# Minibinder variants against a tetratricopeptide repeat protein

The target is a tetratricopeptide repeat protein from Nonomuraea wenchangensis.

Target sequence: MRAYREALRRCPDDRAALSLLGLQLIETGRAAEAVSLLVKVAGGRSRDADLLLVLGTAQLATEPERGRRTLARFLAVAPAGHPAVPRIRDLLLHPVPRYRLNVGT

Starting binder: NSLPLANIDYDSFIARYDDLPDPEMVEEILALVEAAKERYEALEEAGEDTDEAEREYQNLLKLAIWAIAIRLLERF

In silico complex, binder last:
């Protein structure tokens, strides 16, 4: 809350600070708010790998098919050696996240 | 030794954390982000050169983003 919101006040266009705020929202169960925040800057034209990573992660929690498409776009623009690439590739090999499979039978 | 704030070397930093980032490492990175932000602000207010401090702050933010995102993705 403190560090991330303060960064936004000084540099409203600080995309790294927006990404961090988005992650904190996801971590606290506010993924829909993270999507609202990030979609304005990471829309269909964004080539910022970190923004796409965070937006896609938030979308996995809210609209899983859209999240997977956003993360596929992350893979298309991520620089070589980006540390999240192996995990995203592995995640996209599975059809859906465990939570979204309706494990209630 | 704390991480050097002015010239972060991502290969050396990642090598210290061979495994996935644990919560203690994430807390340490976030504390470094706060300290780097405060240093940037102090230099800016004093009218001094902020180039290194801004680069350090942005690098630490990127590292925090990666560490937190990787941990969150394990929930899926």
């Amino acid at each position: 809350m403190r560090a991330y919101r303060e960064a936004l006040r000084r540099c409203p266009d600080d995309r790294a600070a927006l990404s961090l705020l988005g992650l904190q929202l996801i971590e606290t169960g506010r993924a829909a708010e993270a999507v609202s925040l990030l979609v304005k800057v990471a829309g269909g034209r964004s080539r910022d790998a970190d923004l796409l990573l965070v937006l896609g992660t938030a979308q996995l929690a809210t609209e899983p098919e859209r999240g997977r498409r956003t993360l596929a776009r992350f893979l298309a623009v991520a620089p070589a050696g980006h540390p999240a690439v192996p995990r995203i590739r592995d995640l996209l090999l599975h059809p859906v996240p465990r939570y979204r499979l309706n494990v209630g039978t | 030794n704390s991480l050097p704030l002015a010239n972060i070397d991502y290969d050396s930093f990642i090598a210290r954390y061979d495994d996935l980032p644990d919560p203690e490492m994430v807390e340490e990175i976030l504390a470094l982000v706060e300290a780097a932000k405060e240093r940037y602000e102090a230099l800016e207010e004093a009218g001094e050169d902020t180039d290194e401090a801004e680069r350090e702050y942005q690098n630490l933010l990127k590292l925090a983003i990666w560490a937190i995102a990787i941990r969150l993705l394990e929930r899926f």

All structures, and all verdicts on whether binding rises, falls or holds, come from computation rather than measurement.

## The edges and center of the contact surface

Q: The starting binder is the first template, the running best on which variants are built. What does Glu41Asp + Phe76Ile do to it?

A: Computed binding is about unchanged, so the template stays. In helix 2, the shorter Asp41 keeps the salt bridge to target Arg10. At the binder's tip, Phe76 rests on target Leu60 and Ala61, whereas Ile76 only grazes Leu60, Leu91 and Arg98. That aromatic contact seems dispensable here.

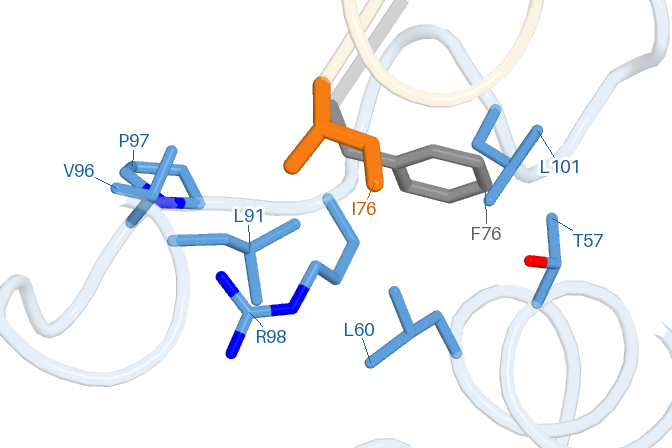
Phe76Ile near target Leu60, Leu91 and Arg98, with the old side chain gray, the new one orange and target residues blue. Only one of the repeated predictions is pictured each time, with dashes for its possible hydrogen bonds; the text goes by what most predictions agree on, which may be fewer bonds.

Q: How does Ile65Leu + Ala69Leu, in helix 3, fare?

A: It is predicted to weaken binding. In the template, Ile65 lies against target Ala16, Ser19, Leu20 and Leu23, and Ala69 meets target Leu53. The variant cannot be placed reliably. Crowding at position 69 is plausible, though either substitution could be responsible.

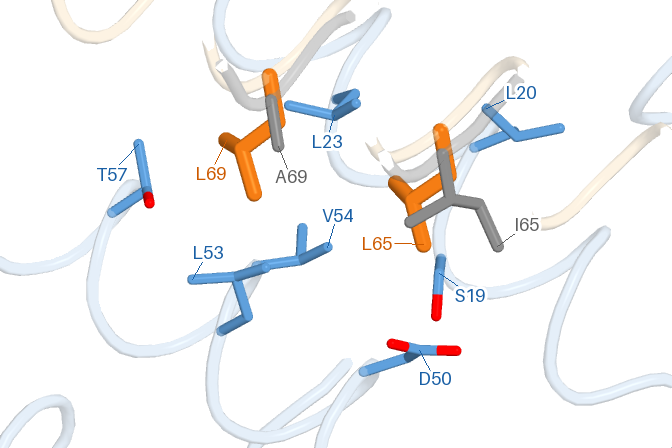
Ile65Leu + Ala69Leu among target Leu20, Leu23 and Leu53.

Q: What about Gln58Asn + Ala69Phe in the same helix?

A: The calculation disfavors it, and the binding arrangement becomes uncertain. Asparagine may be too short for Gln58's hydrogen bond to target Asp14, and a ring may not fit where alanine meets target Leu53.

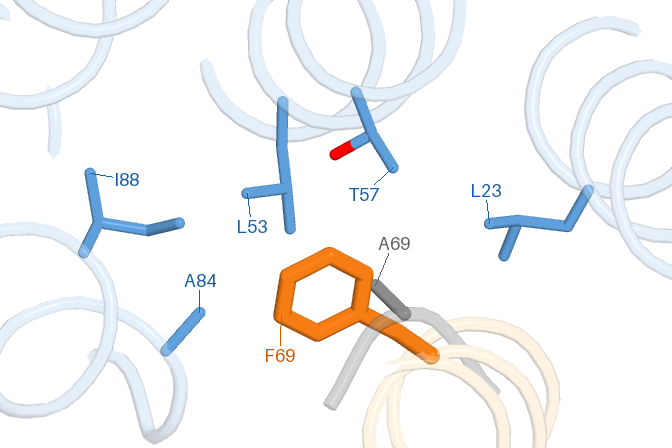
Ala69Phe beside target Leu23, Leu53 and Thr57.

Q: Further along helix 3, what comes of Leu72Phe + Leu73Glu?

A: Computed binding goes down sharply, with no dependable model of the complex. The template's Leu72 touches target Leu23, Ile26 and Glu27, while Leu73 touches target Thr57 and Ile88. Burying a carboxylate in this largely nonpolar patch would be costly, and the bulkier ring may add strain.

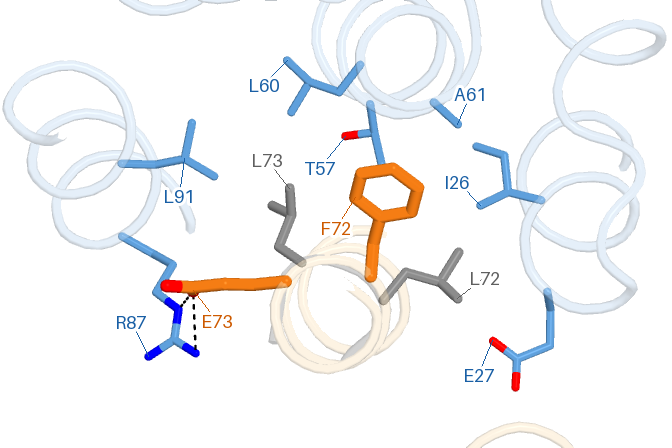
Leu72Phe + Leu73Glu near target Ile26, Glu27, Thr57 and Arg87.

Q: What is the effect of Leu72Lys + Phe76Tyr?

A: The pair is expected to hurt, so the starting template remains. Lys72 forms a salt bridge with target Glu27 but gives up Leu23 and Ile26, and Tyr76 finds no lasting contact. Binder Trp66 also loses its hydrogen bond to target Asp50. The ion pair apparently cannot repay these losses.

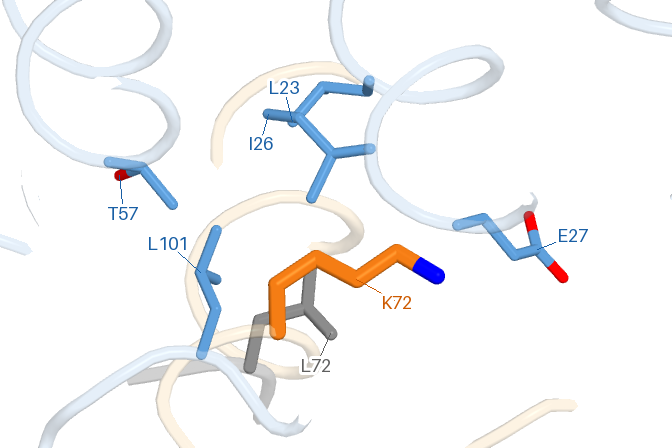
Leu72Lys beside target Leu23, Ile26 and Glu27.

## Helix 1 and the length of helix 3

Q: How does Ala15Glu + Leu61Glu, in helices 1 and 3, compare?

A: It is expected to be a much stronger binder and becomes the template. Position 15 makes no sustained target contact before or after. Leu61 touches target Ala16 and Leu20, while Glu61 keeps only Ala16. The contacts do not explain the gain, and neither substitution can be credited alone.

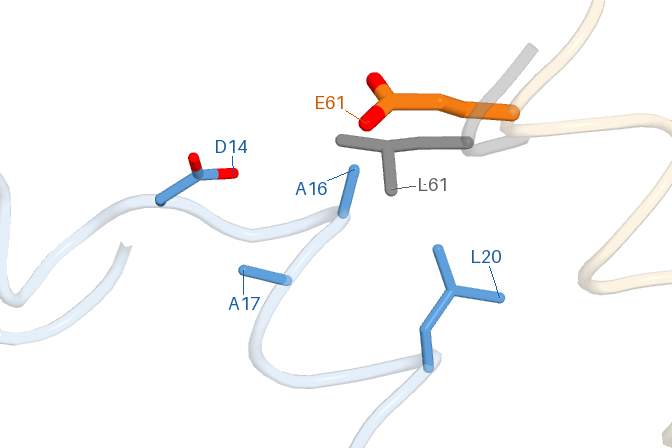
Leu61Glu near target Asp14, Ala16 and Leu20.

Q: With both glutamates carried forward, what does Ile70Val + Phe76Tyr do?

A: It is predicted to weaken binding greatly. Ile70, in helix 3, reaches target Pro83 and Ala84, but the shorter valine reaches neither. Tyr76 merely brushes target Ala61, and binder Trp66 loses its hydrogen bonds to target Asp50 and His82. Several supports seem to loosen together.

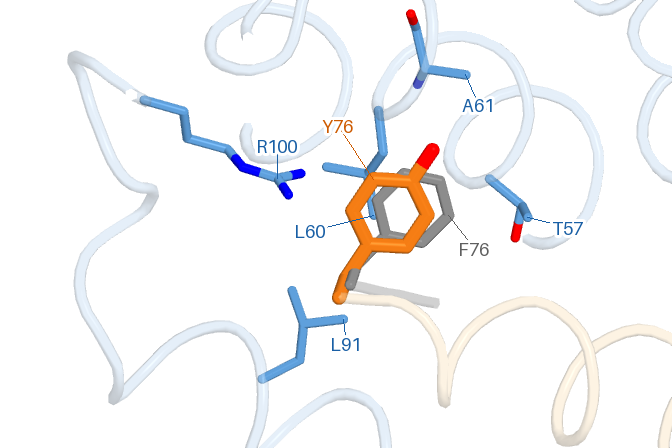
Phe76Tyr near target Leu60, Ala61 and Leu91.

Q: What happens with Ile68Lys + Leu72Thr, one helical turn apart?

A: Computed binding goes down. Lys68 keeps isoleucine's contact with target Leu23 and adds a salt bridge to Glu27. Thr72 hydrogen-bonds to that glutamate and still touches target Ile26, but it loses Leu23, as does binder Ile65. Covering this exposed leucine may matter more than adding polar bonds.

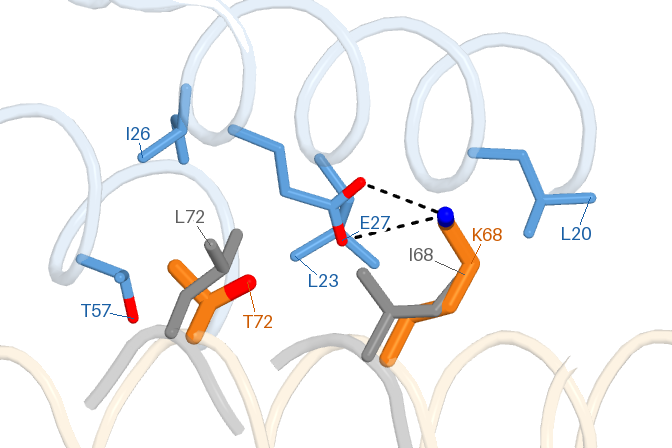
Ile68Lys + Leu72Thr facing target Leu23, Ile26 and Glu27.

Q: How does Leu72Lys + Phe76Tyr behave on the present template?

A: It is strongly disfavored by the calculation. This time no trustworthy arrangement emerges, so new contacts cannot be assigned. Removing leucine from target Leu23 and Ile26 is again a plausible cost, though tyrosine may share the blame.

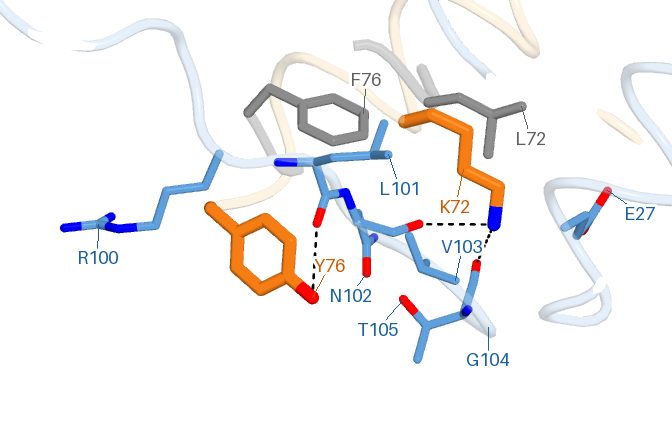
Leu72Lys + Phe76Tyr with target Glu27 and residues Arg100 to Thr105.

Q: And Ala69Phe + Leu73His?

A: This variant is expected to be a far weaker binder, and its placement is unresolved. In the template, Ala69 meets target Leu53, while Leu73 lies against target Thr57, Arg87 and Ile88, with a backbone hydrogen bond to Arg87. Two rings, one of them polar, may overfill this space.

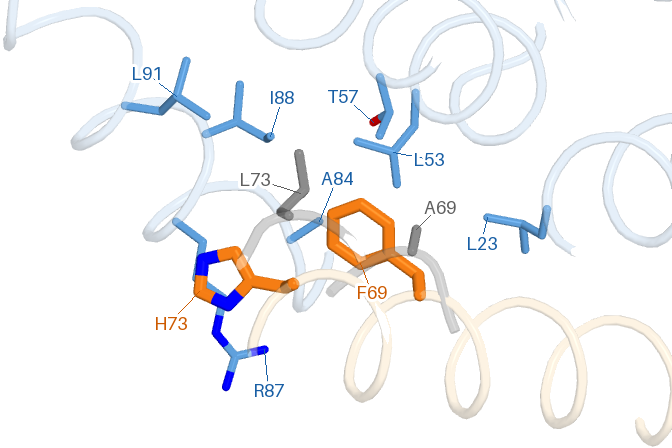
Ala69Phe + Leu73His among target Leu53, Thr57, Arg87 and Ile88.

## Around target Glu27 and Pro83

Q: What follows from Pro23Ala + Trp66Phe, in helices 2 and 3?

A: The calculation favors it, making it the new template. Unlike proline, alanine has a backbone NH, and Ala23 gains a backbone hydrogen bond to target Glu27. Binder Val26 now touches Glu27 too, and binder Leu30 meets target Tyr4 and Leu20. Phe66 keeps target Pro83 but forfeits tryptophan's hydrogen bonds to Asp50 and His82. Better seating of helix 2 may outweigh that loss, although the substitutions are not tested separately.

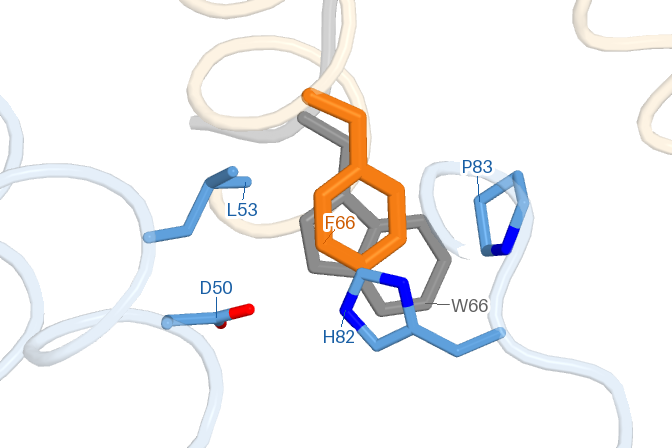
Trp66Phe near target Asp50, His82 and Pro83.

Q: Building on that variant, what does Tyr10Phe + Ile65Leu change?

A: Predicted binding holds about level, and the template is kept. In helix 1, either ring at position 10 rests on target Pro83, so the hydroxyl looks unnecessary. Leu65 retains target Ser19 and Asp50 while trading Leu20 and Leu23 for Val54. This tolerance points to Ala69Leu as the likelier problem in the earlier pair, though the template differs.

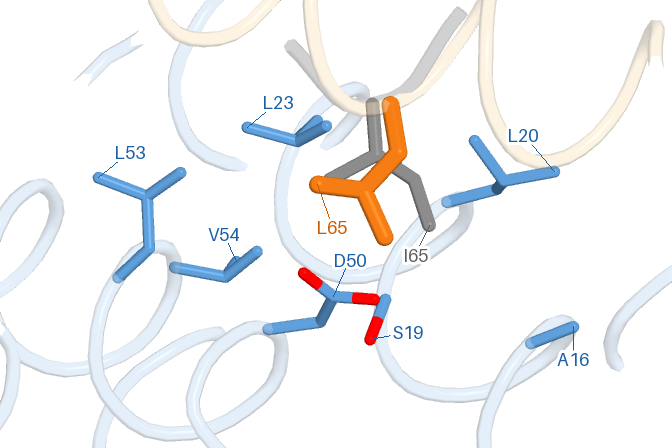
Ile65Leu among target Ser19, Leu23, Asp50 and Val54.

Q: How is Ile68Arg + Glu74Leu judged?

A: It is expected to hurt. Arg68 stays on target Leu23 and adds a salt bridge to Glu27, while Leu74 loses glutamate's marginal contact with target Arg87. The binder shifts, gaining a bridge from its Asp22 to Arg87 but pulling its Ala23 and Val26 off Glu27. Arginine may be competing with helix 2 for that glutamate.

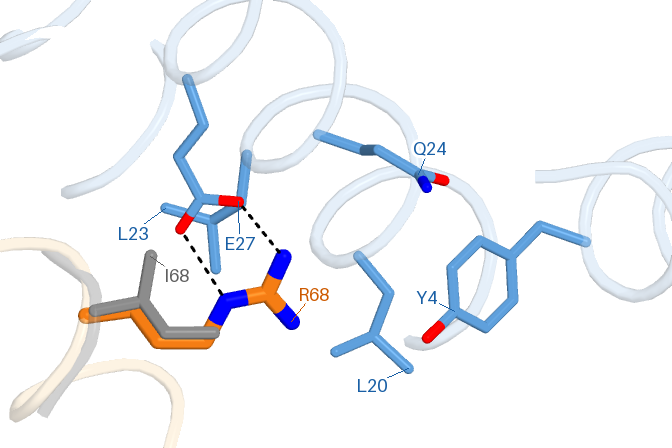
Ile68Arg beside target Leu23, Gln24 and Glu27.

Q: What about Asp22Arg + Ala69Ile?

A: The prediction is weaker binding. In helix 2, Asp22 only skims target Glu27, whereas Arg22 forms a salt bridge with it. Ile69 extends beyond target Leu53 to Leu23, Val54 and Thr57. However, binder Ile70 loses target Ala84, binder Leu73 loses target Thr57, and binder Arg75 loses its hydrogen bond to the backbone of target Ile26. The larger side chain may prop helix 3 away from the surface.

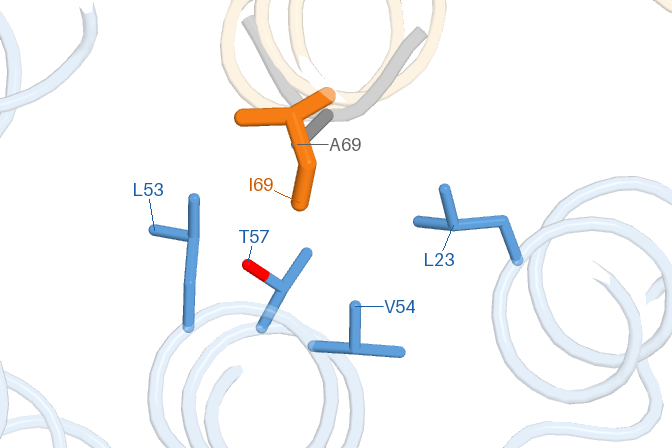
Ala69Ile among target Leu23, Leu53, Val54 and Thr57.

## Positions away from the contact surface

Q: What does Ile14Ala + Asp19Gly, in helix 1 and the following loop, do?

A: It is predicted to strengthen binding and takes over as the template. Neither position holds a target contact before or after, and the only new feature is a like-charge approach of binder Glu61 to target Asp14. Contacts therefore offer no explanation, though glycine might let the loop turn more easily.

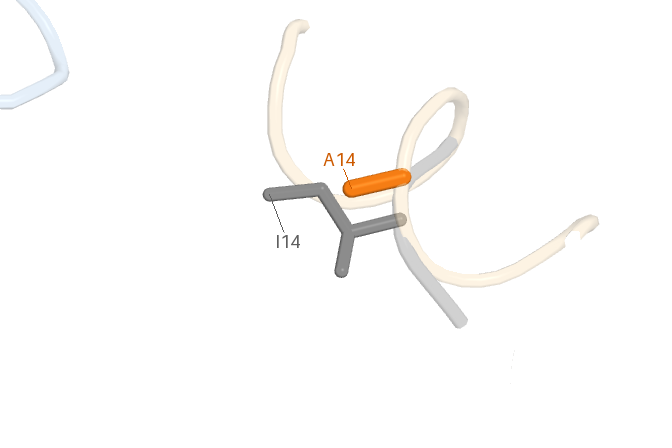
Ile14Ala, with no target residue close enough to draw.

Q: On that template, what results from Leu20Thr + Tyr40Val, in the loop and helix 2?

A: Computed binding falls steeply, so the variant is dropped. Neither original residue has a persistent target contact, and of the replacements only Thr20 grazes target Arg87. Yet binder Ala23 and Val26 leave target Glu27, and binder Leu30 leaves target Leu20. The original side chains may support the fold that positions helix 2.

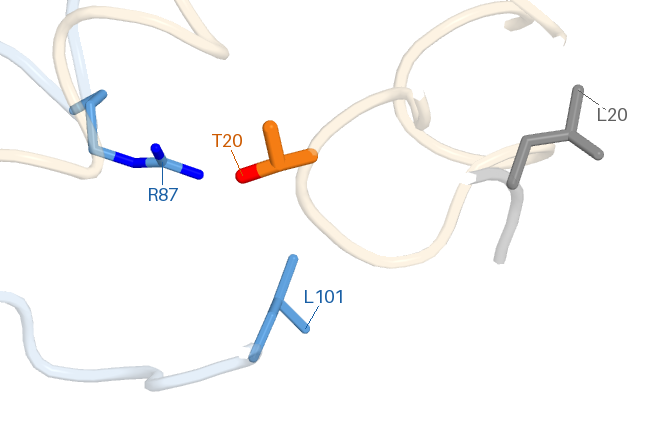
Leu20Thr near target Arg87 and Leu101, with the old binder laid onto the new pose.

## What this target wants from a binder

The best design carries Ile14Ala + Ala15Glu + Asp19Gly + Pro23Ala + Leu61Glu + Trp66Phe. It has a confidently modelled interface and is expected to bind much more strongly than the starting design.

Final binder: NSLPLANIDYDSFAERYDGLPDAEMVEEILALVEAAKERYEALEEAGEDTDEAEREYQNLEKLAIFAIAIRLLERF

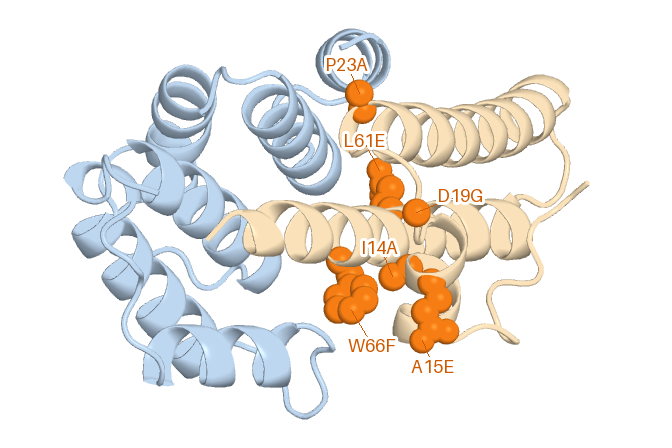
The whole final complex, with the target pale blue, the binder pale orange and side chains that differ from the start shown as orange spheres.

The predictions favor a mostly nonpolar face on helix 3. Binder Ile65, Ile68 and Leu72 cover target Leu23 and its neighbors, with leucine also tolerated at 65. Position 69 appears to need a small residue against target Leu53, since every variant that enlarges it is disfavored. Binder Phe66 and Ile70 cover the target's Pro83 to Arg87 stretch, with an aromatic residue at binder position 10 alongside. Binder Leu73 meets target Thr57, and Phe76 meets target Leu60 and Ala61, although isoleucine can serve at 76.

At the margins, the favored design presents the backbone of Ala23 to target Glu27, an acidic residue at 41 to target Arg10, and Arg75 to the backbone of target Ile26. It also keeps the pairs Glu15 with Glu61 and Ala14 with Gly19, whose predicted benefits the contacts leave unexplained.

The calculations discourage variants with polar residues at 72 or 73, tyrosine at 76, valine at 70, or smaller residues at 20 and 40. Every added salt bridge to target Glu27 also comes with weaker predicted binding. Because all substitutions come in pairs, these warnings describe patterns rather than isolated effects, but they suggest preserving the fit of the helices before adding charge or bulk.